The target is an acyl-CoA-binding protein from Thiomicrorhabdus, or possibly one domain of it. The site is a mostly helical surface where hydrophobic side chains lie among acidic ones, and the binder is a nanobody, numbered sequentially along its chain. Every structure and every effect on binding described here is computed, not measured.

Target sequence: MSTPEPQNLSEALELYNDLYALTSQTQGFPYAEECLLSALYRQATIGDCIGSRPSRKEYFERHKFDVWHELKGMPQEDAEVLFIQELMRVNQELTQTIETTAA

Starting nanobody: QVKLQESGGGLVQPGESLTLSCAVSVRLSGFYIVGWYRQAPGKQREMVASIWLKGLAFYLDSVKGRFTVSRDNTKNTVKLQMNSLKPEDTAIYYCNAVRVSSGTLYDYWGQGTQVTVSS

At the start, the nanobody's CDR1 and CDR3 loops gather around target Asp78, Val81 and Leu82, while CDR2 reaches target Leu36, Val67 and Glu70. Each candidate makes replacements in the current lead, the best design so far, and is compared with it.

Problem: With I33L and G103N, is binding to the target tightened or loosened?

Solution: Greatly loosened, by the look of the prediction, so the starting design stays. In the lead, CDR1's Ile33 only grazes target Leu82, and the backbone of CDR3's Gly103 hydrogen-bonds to target Asp78. The candidate has no reliable pose, and either replacement could be responsible.

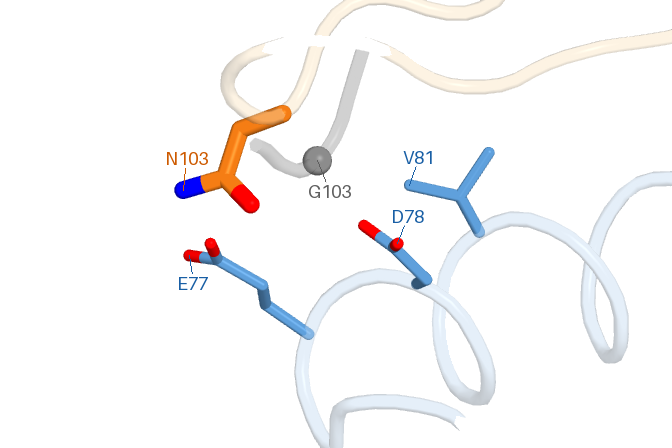
G103N overlaid on the lead's pose near target Glu77, Asp78 and Val81, with the old side chain gray, the new one orange and target residues blue. These views use one predicted model apiece and draw its polar contacts as dashes; a bond that most other predictions lack is treated as absent in the text.

Problem: Does the G30D, L105Y variant weaken or strengthen the association with the target?

Solution: It is predicted to strengthen it, and becomes the current lead. CDR1 position 30 makes no lasting contact either way. In CDR3, Tyr105 lies against target Val81 and Gln85, just as leucine does. The broader ring may cover that helix better, but the two replacements are not tested separately.

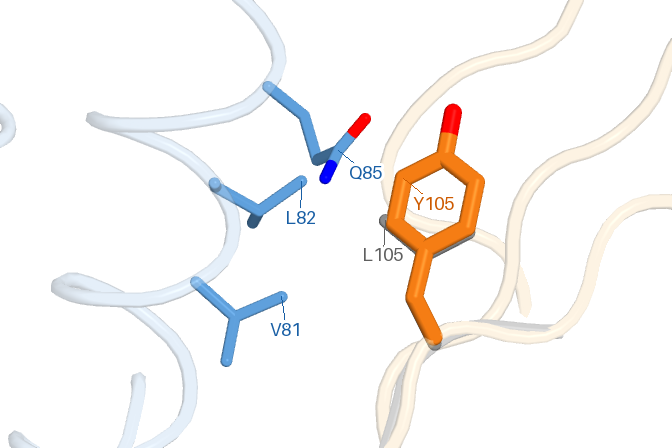
L105Y with target Val81, Leu82 and Gln85.

Problem: What is your best estimate: does Y32G strengthen, weaken or preserve binding?

Solution: It weakens it severely, by this estimate, and is dropped. CDR1's Tyr32 rests on target Met74 and Leu82 and hydrogen-bonds to target Asp78. Glycine offers neither ring nor hydroxyl, and no dependable pose remains, suggesting that this tyrosine is an anchor.

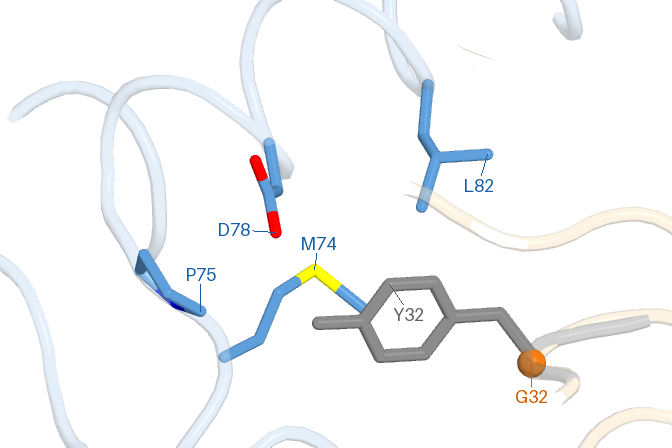
Y32G overlaid on the lead's pose near target Met74, Asp78 and Leu82.

Problem: So if I introduce K54Q and F58W, does binding go down?

Solution: Yes, predicted binding drops sharply, and neither is kept. In the lead's CDR2, Lys54 lies against target Glu70, and Phe58 against target Ala32, Glu33 and Leu36. Losing a positive charge beside a glutamate could hurt, as could a bulkier ring, but the candidate's pose is too uncertain to tell.

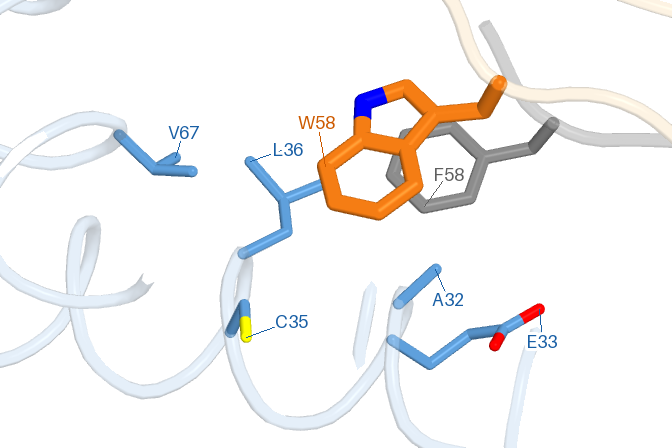
F58W with target Ala32, Glu33 and Leu36.

Problem: Would you expect L56F, A57V and F58V to loosen this binder's hold?

Solution: No, the modelled hold tightens, and all three CDR2 replacements join the lead. Leu56 meets only target Val67, whereas Phe56 also reaches target Ala32 and Leu36. The smaller Val58 gives up those two and keeps target Glu33, while Val57 newly brushes target Ala32. In effect the ring moves to position 56, where it may fit the hydrophobic patch better.

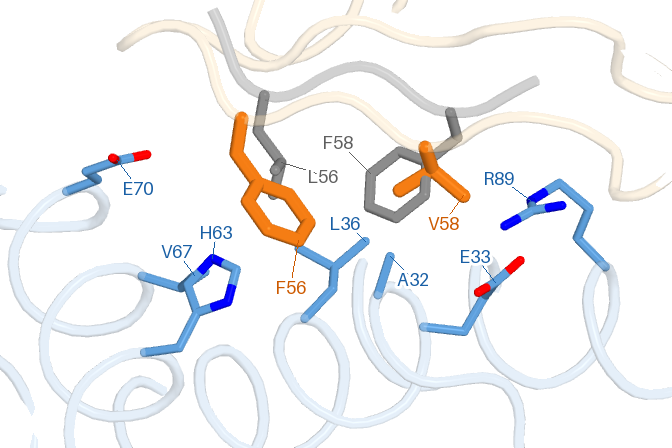
L56F and F58V with target Ala32, Glu33, Leu36 and Val67.

Problem: Is the V34A, G55S, Y59F, S101Y variant affinity-enhancing, affinity-reducing or neutral?

Solution: Affinity-enhancing, as computed, so it takes over as the current lead. CDR1 position 34 stays clear of the target, and CDR2 position 59 loses a faint touch on target Glu33. Positions 55 and 101 still only skim target Glu70 and Asp78, respectively. Nearby, binder Leu53 gains target Leu71 while binder Lys54 leaves Glu70. CDR2 may have settled differently, but no one replacement can be credited.

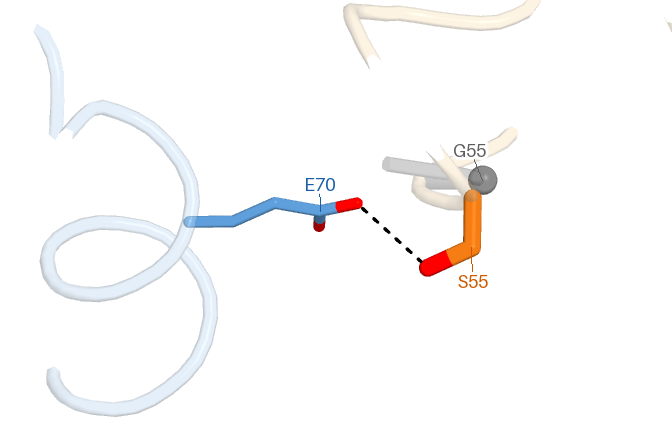
G55S with target Glu70.

Problem: With W52R, F56W, V58W and G103H, is binding tightened or loosened?

Solution: Much loosened, the prediction suggests, and the lead stands. CDR2's Trp52 spans target Leu36, Leu40, Leu82 and Glu86, a largely hydrophobic surface that probably suits arginine poorly. The other three replacements add bulk at existing contacts. With no credible pose, the damage cannot be apportioned.

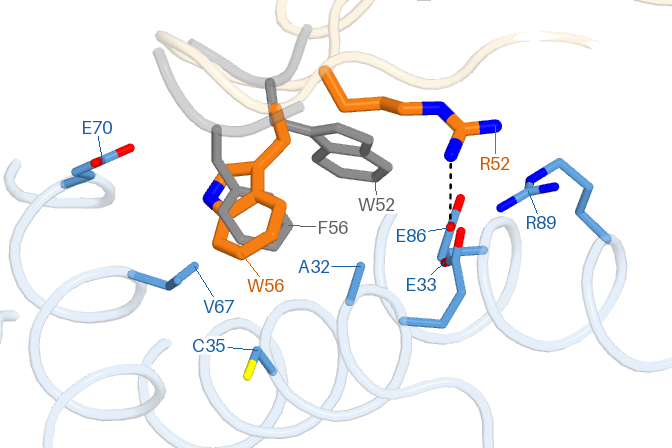
F56W and W52R with target Ala32, Val67, Glu70 and Glu86.

Problem: Does the S55G, F56L, Y101S variant weaken or strengthen the association?

Solution: It weakens the predicted association greatly and is set aside. Leu56 keeps target Leu36 and Val67 but loses target Ala32. Gly55 no longer brushes target Glu70, and Ser101 remains marginal at target Asp78. Binder Lys54 regains Glu70 and the backbone of binder Ser102 bonds to Asp78, evidently without making up the difference.

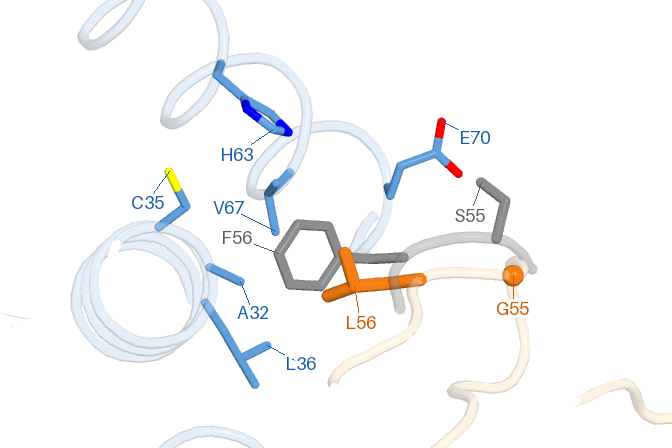
F56L and S55G with target Ala32, Leu36, Val67 and Glu70.

Problem: By your best estimate, do Y32W, F56A, V100I and G103E strengthen, weaken or preserve binding?

Solution: They weaken it drastically, by this estimate, and none is kept. No trustworthy pose emerges, but there are several suspects. Tryptophan lacks the hydroxyl of binder Tyr32, and alanine removes the ring at 56. In CDR3, isoleucine enlarges a residue lying against target Asp78 and Leu82, while Glu103 could put a negative charge beside that aspartate.

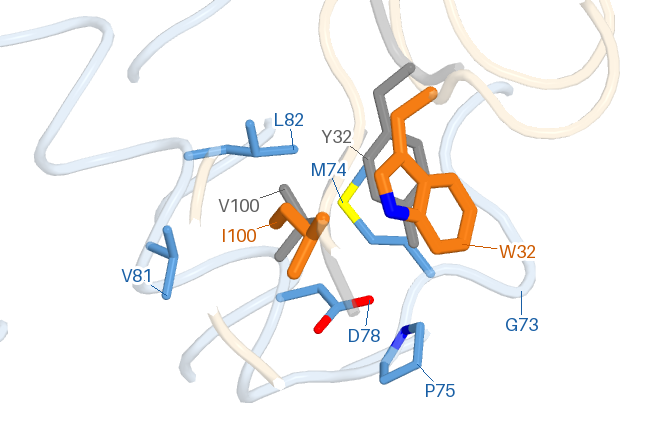
Y32W and V100I with target Met74, Asp78, Val81 and Leu82.

Problem: So if I introduce L53R, does binding go down?

Solution: Yes, computed binding drops, and leucine stays. Like Leu53, the CDR2 arginine contacts target Leu71, and it adds target Glu70 and a hydrogen bond to the backbone of target Lys72. The backbones of binder Phe56 and Ser102 also gain bonds, to target Glu70 and Asp78. These contacts do not explain the loss, though partly burying a charge may be costly.

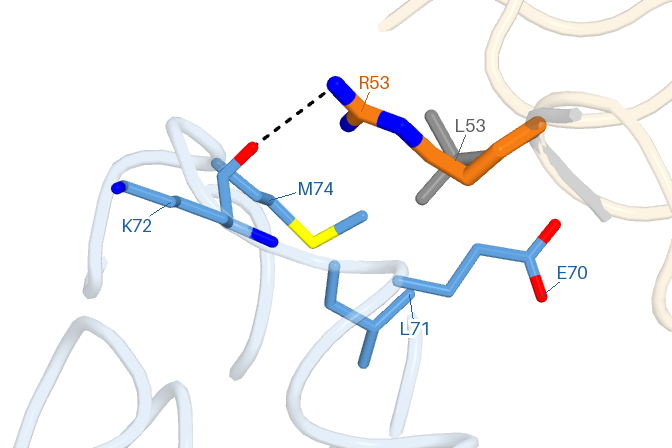
L53R with target Glu70, Leu71 and Lys72.

Problem: Would you expect S55G and Y101S to loosen the binder's hold?

Solution: No, the predicted hold is about unchanged, so the lead is retained. Position 55 loses its light touch on target Glu70, and position 101 still grazes target Asp78. Binder Lys54 picks up Glu70 as binder Leu53 lets go of target Leu71. The earlier candidate combining this pair with F56L fares far worse, which points to Leu56 as the trouble there.

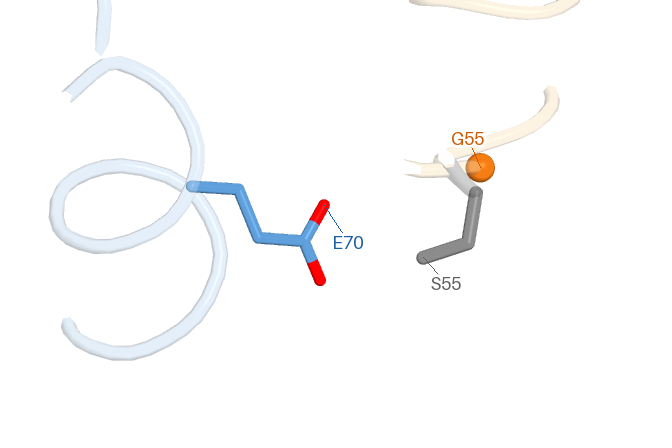
S55G with target Glu70.

Problem: How would you classify S55G, F56L, V58F and Y105L together: affinity-enhancing, affinity-reducing or neutral?

Solution: Affinity-reducing, in the model, so these reversions are discarded. Phe58 reclaims target Ala32 and Leu36, but Leu56 is left just skimming target Val67. Leu105 misses target Leu82, which the lead's tyrosine now reaches. Gly55 slips off target Glu70 and binder Leu53 off target Leu71, so the loss may have several sources.

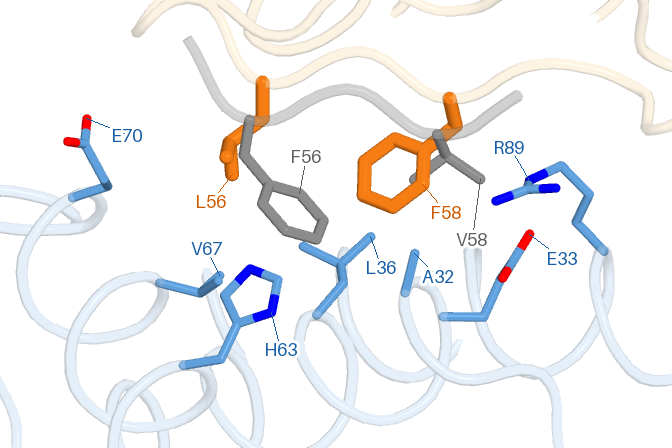
F56L and V58F with target Ala32, Glu33, Leu36 and Val67.

Problem: With F56I, is binding tightened or loosened?

Solution: Tightened, by the look of the model, and this is the new lead. Ile56 gives up target Ala32 and Leu36, keeps target Val67 and adds target Glu70. In this design, binder Ser55 and the backbone of binder Lys54 also hydrogen-bond to Glu70. A ring is therefore not required at 56, and isoleucine's branching close to the backbone may help seat CDR2 against the glutamate.

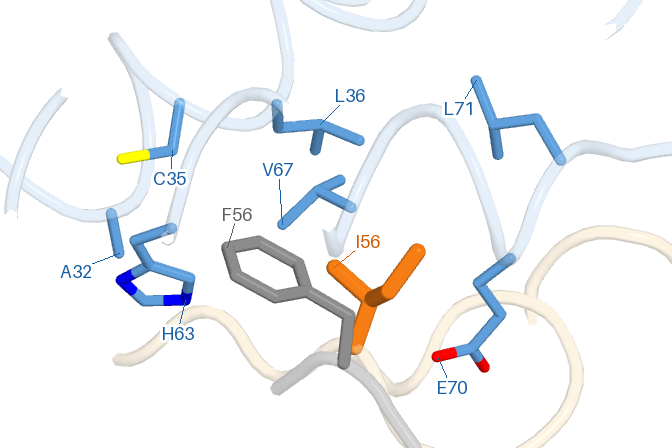
F56I with target Ala32, Leu36, Val67 and Glu70.

Problem: Does the Y32Q, V100G, Y105F variant weaken or strengthen the association?

Solution: It is predicted to weaken it greatly and goes no further. In the lead, all three binder residues contact target Leu82, and Tyr32 and Val100 also meet target Asp78. Removing a ring at 32 and the side chain at 100 probably hollows out this cluster. Without a reliable pose, the effect of losing Tyr105's hydroxyl is unknown.

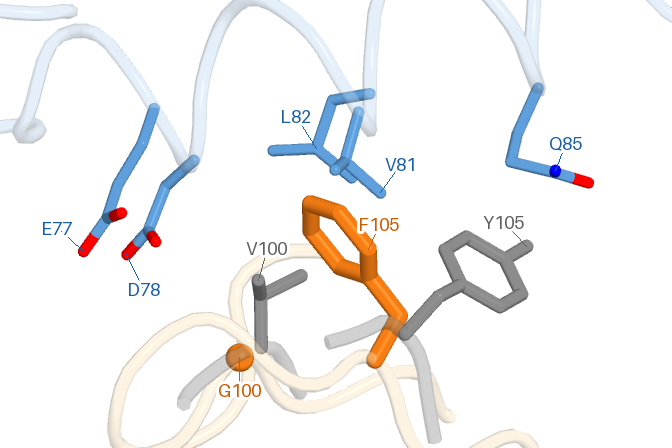
Y105F and V100G overlaid on the lead's pose near target Asp78, Val81, Leu82 and Gln85.

Problem: What is your best estimate for S55G, I56L and V58F: is binding strengthened, weakened or preserved?

Solution: Heavily weakened, by this estimate, so the lead holds. Leu56 contacts the same target residues as isoleucine, and Phe58 trades target Glu33 for target Ala32 and Leu36. But Gly55 loses both of serine's hydrogen bonds to target Glu70, binder Lys54 loses its own, and binder Leu53 leaves target Glu70 and Leu71. That unravelling is a likely cause.

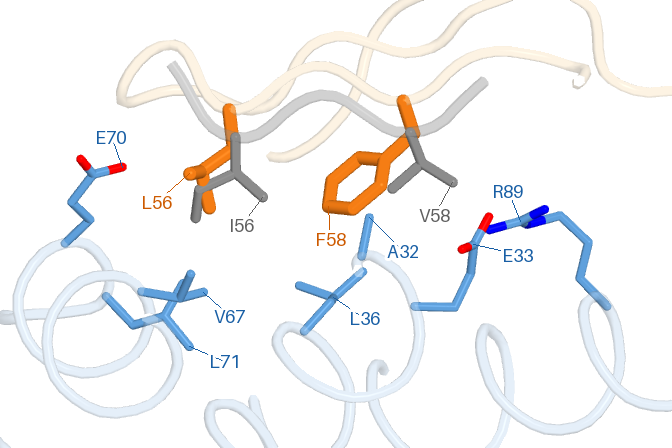
I56L and V58F with target Ala32, Leu36, Val67 and Glu70.

Problem: So if I introduce Y32F, does binding go down?

Solution: Yes, modelled binding falls steeply, and tyrosine stays. The CDR1 ring still rests on target Met74 and Leu82, but its contact and hydrogen bond with target Asp78 vanish. Binder Leu53 and Lys54 also lose their links to target Glu70. Only a hydroxyl is removed, so its bond to Asp78 probably helps position the whole nanobody.

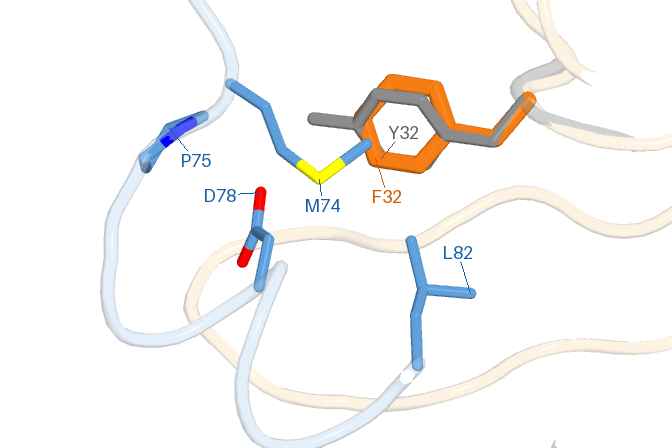
Y32F with target Met74, Asp78 and Leu82.

Problem: Would you expect G103K to loosen the binder's hold?

Solution: No, the computed hold is essentially unchanged, and the lead keeps glycine. Lys103 exchanges the backbone bond to target Asp78 for contact with target Glu77, a reasonable partner for a positive charge. Binder Val100 gains target Val81, while framework Gln44 loses its bond to target Gln92. The gains and losses appear to cancel.

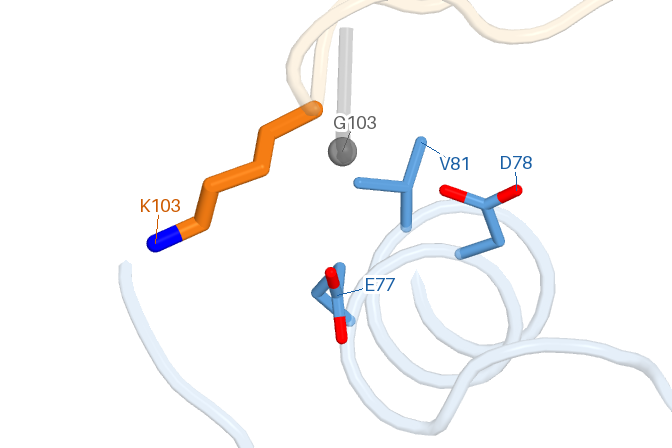
G103K with target Glu77, Asp78 and Val81.

Problem: Is S55G on its own affinity-enhancing, affinity-reducing or neutral?

Solution: Strongly affinity-reducing, as predicted, so serine stays. Its backbone and side-chain bonds to target Glu70 disappear. Binder Leu53, Trp52 and Gln44 lose their links to target Glu70, Glu86 and Gln92, respectively, although binder Lys54 now lies against Glu70 and Ile56 against target Leu36. Paired with Y101S in the Phe56 lead, this replacement is tolerated, so serine seems to matter once it forms those bonds.

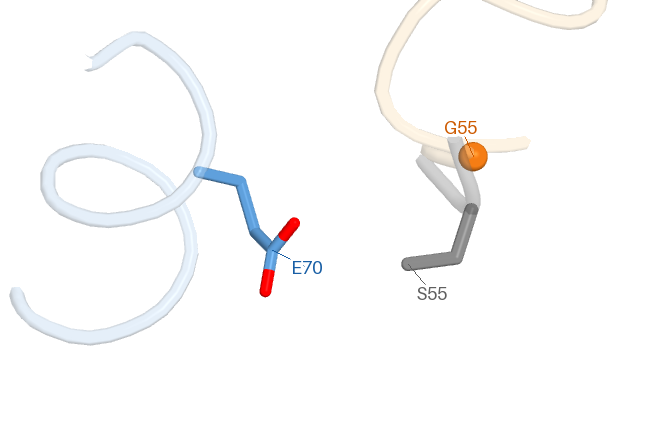
S55G with target Glu70.

The best design overall is the lead produced by F56I, with a confidently modelled interface and far better predicted binding than the start. It carries G30D, V34A, G55S, L56I, A57V, F58V, Y59F, S101Y and L105Y.

Final nanobody: QVKLQESGGGLVQPGESLTLSCAVSVRLSDFYIAGWYRQAPGKQREMVASIWLKSIVVFLDSVKGRFTVSRDNTKNTVKLQMNSLKPEDTAIYYCNAVRVYSGTYYDYWGQGTQVTVSS

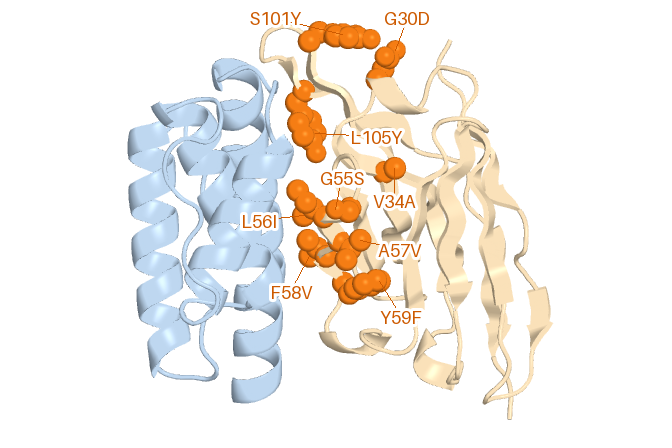
The whole final complex, with the target pale blue, the binder pale orange and side chains that differ from the start as orange spheres.

The predictions favor a binder that hydrogen-bonds to two target carboxylates and covers the hydrophobic surface around them. Target Asp78 wants tyrosine at binder position 32, hydroxyl included, with the ring on target Met74 and Leu82. Target Glu70 wants serine at 55, supported by the backbone of Lys54. Beside these, the model prefers isoleucine to phenylalanine at 56, against target Val67, and leucine to arginine at 53, against target Leu71.

The favored design also places Trp52 over target Leu36 and Leu40, a small Val58 by target Glu33, and Val100 and Tyr105 around target Leu82, though these are only varied in combination. Framework Gln44 bonds to target Gln92 and Gln96, and framework Met47 meets target Arg89, both untested. Binder position 103 accepts glycine or lysine. The predictions argue against stripping the hydroxyl from 32 or 55, returning to leucine at 56, or assuming that more contacts make a better design.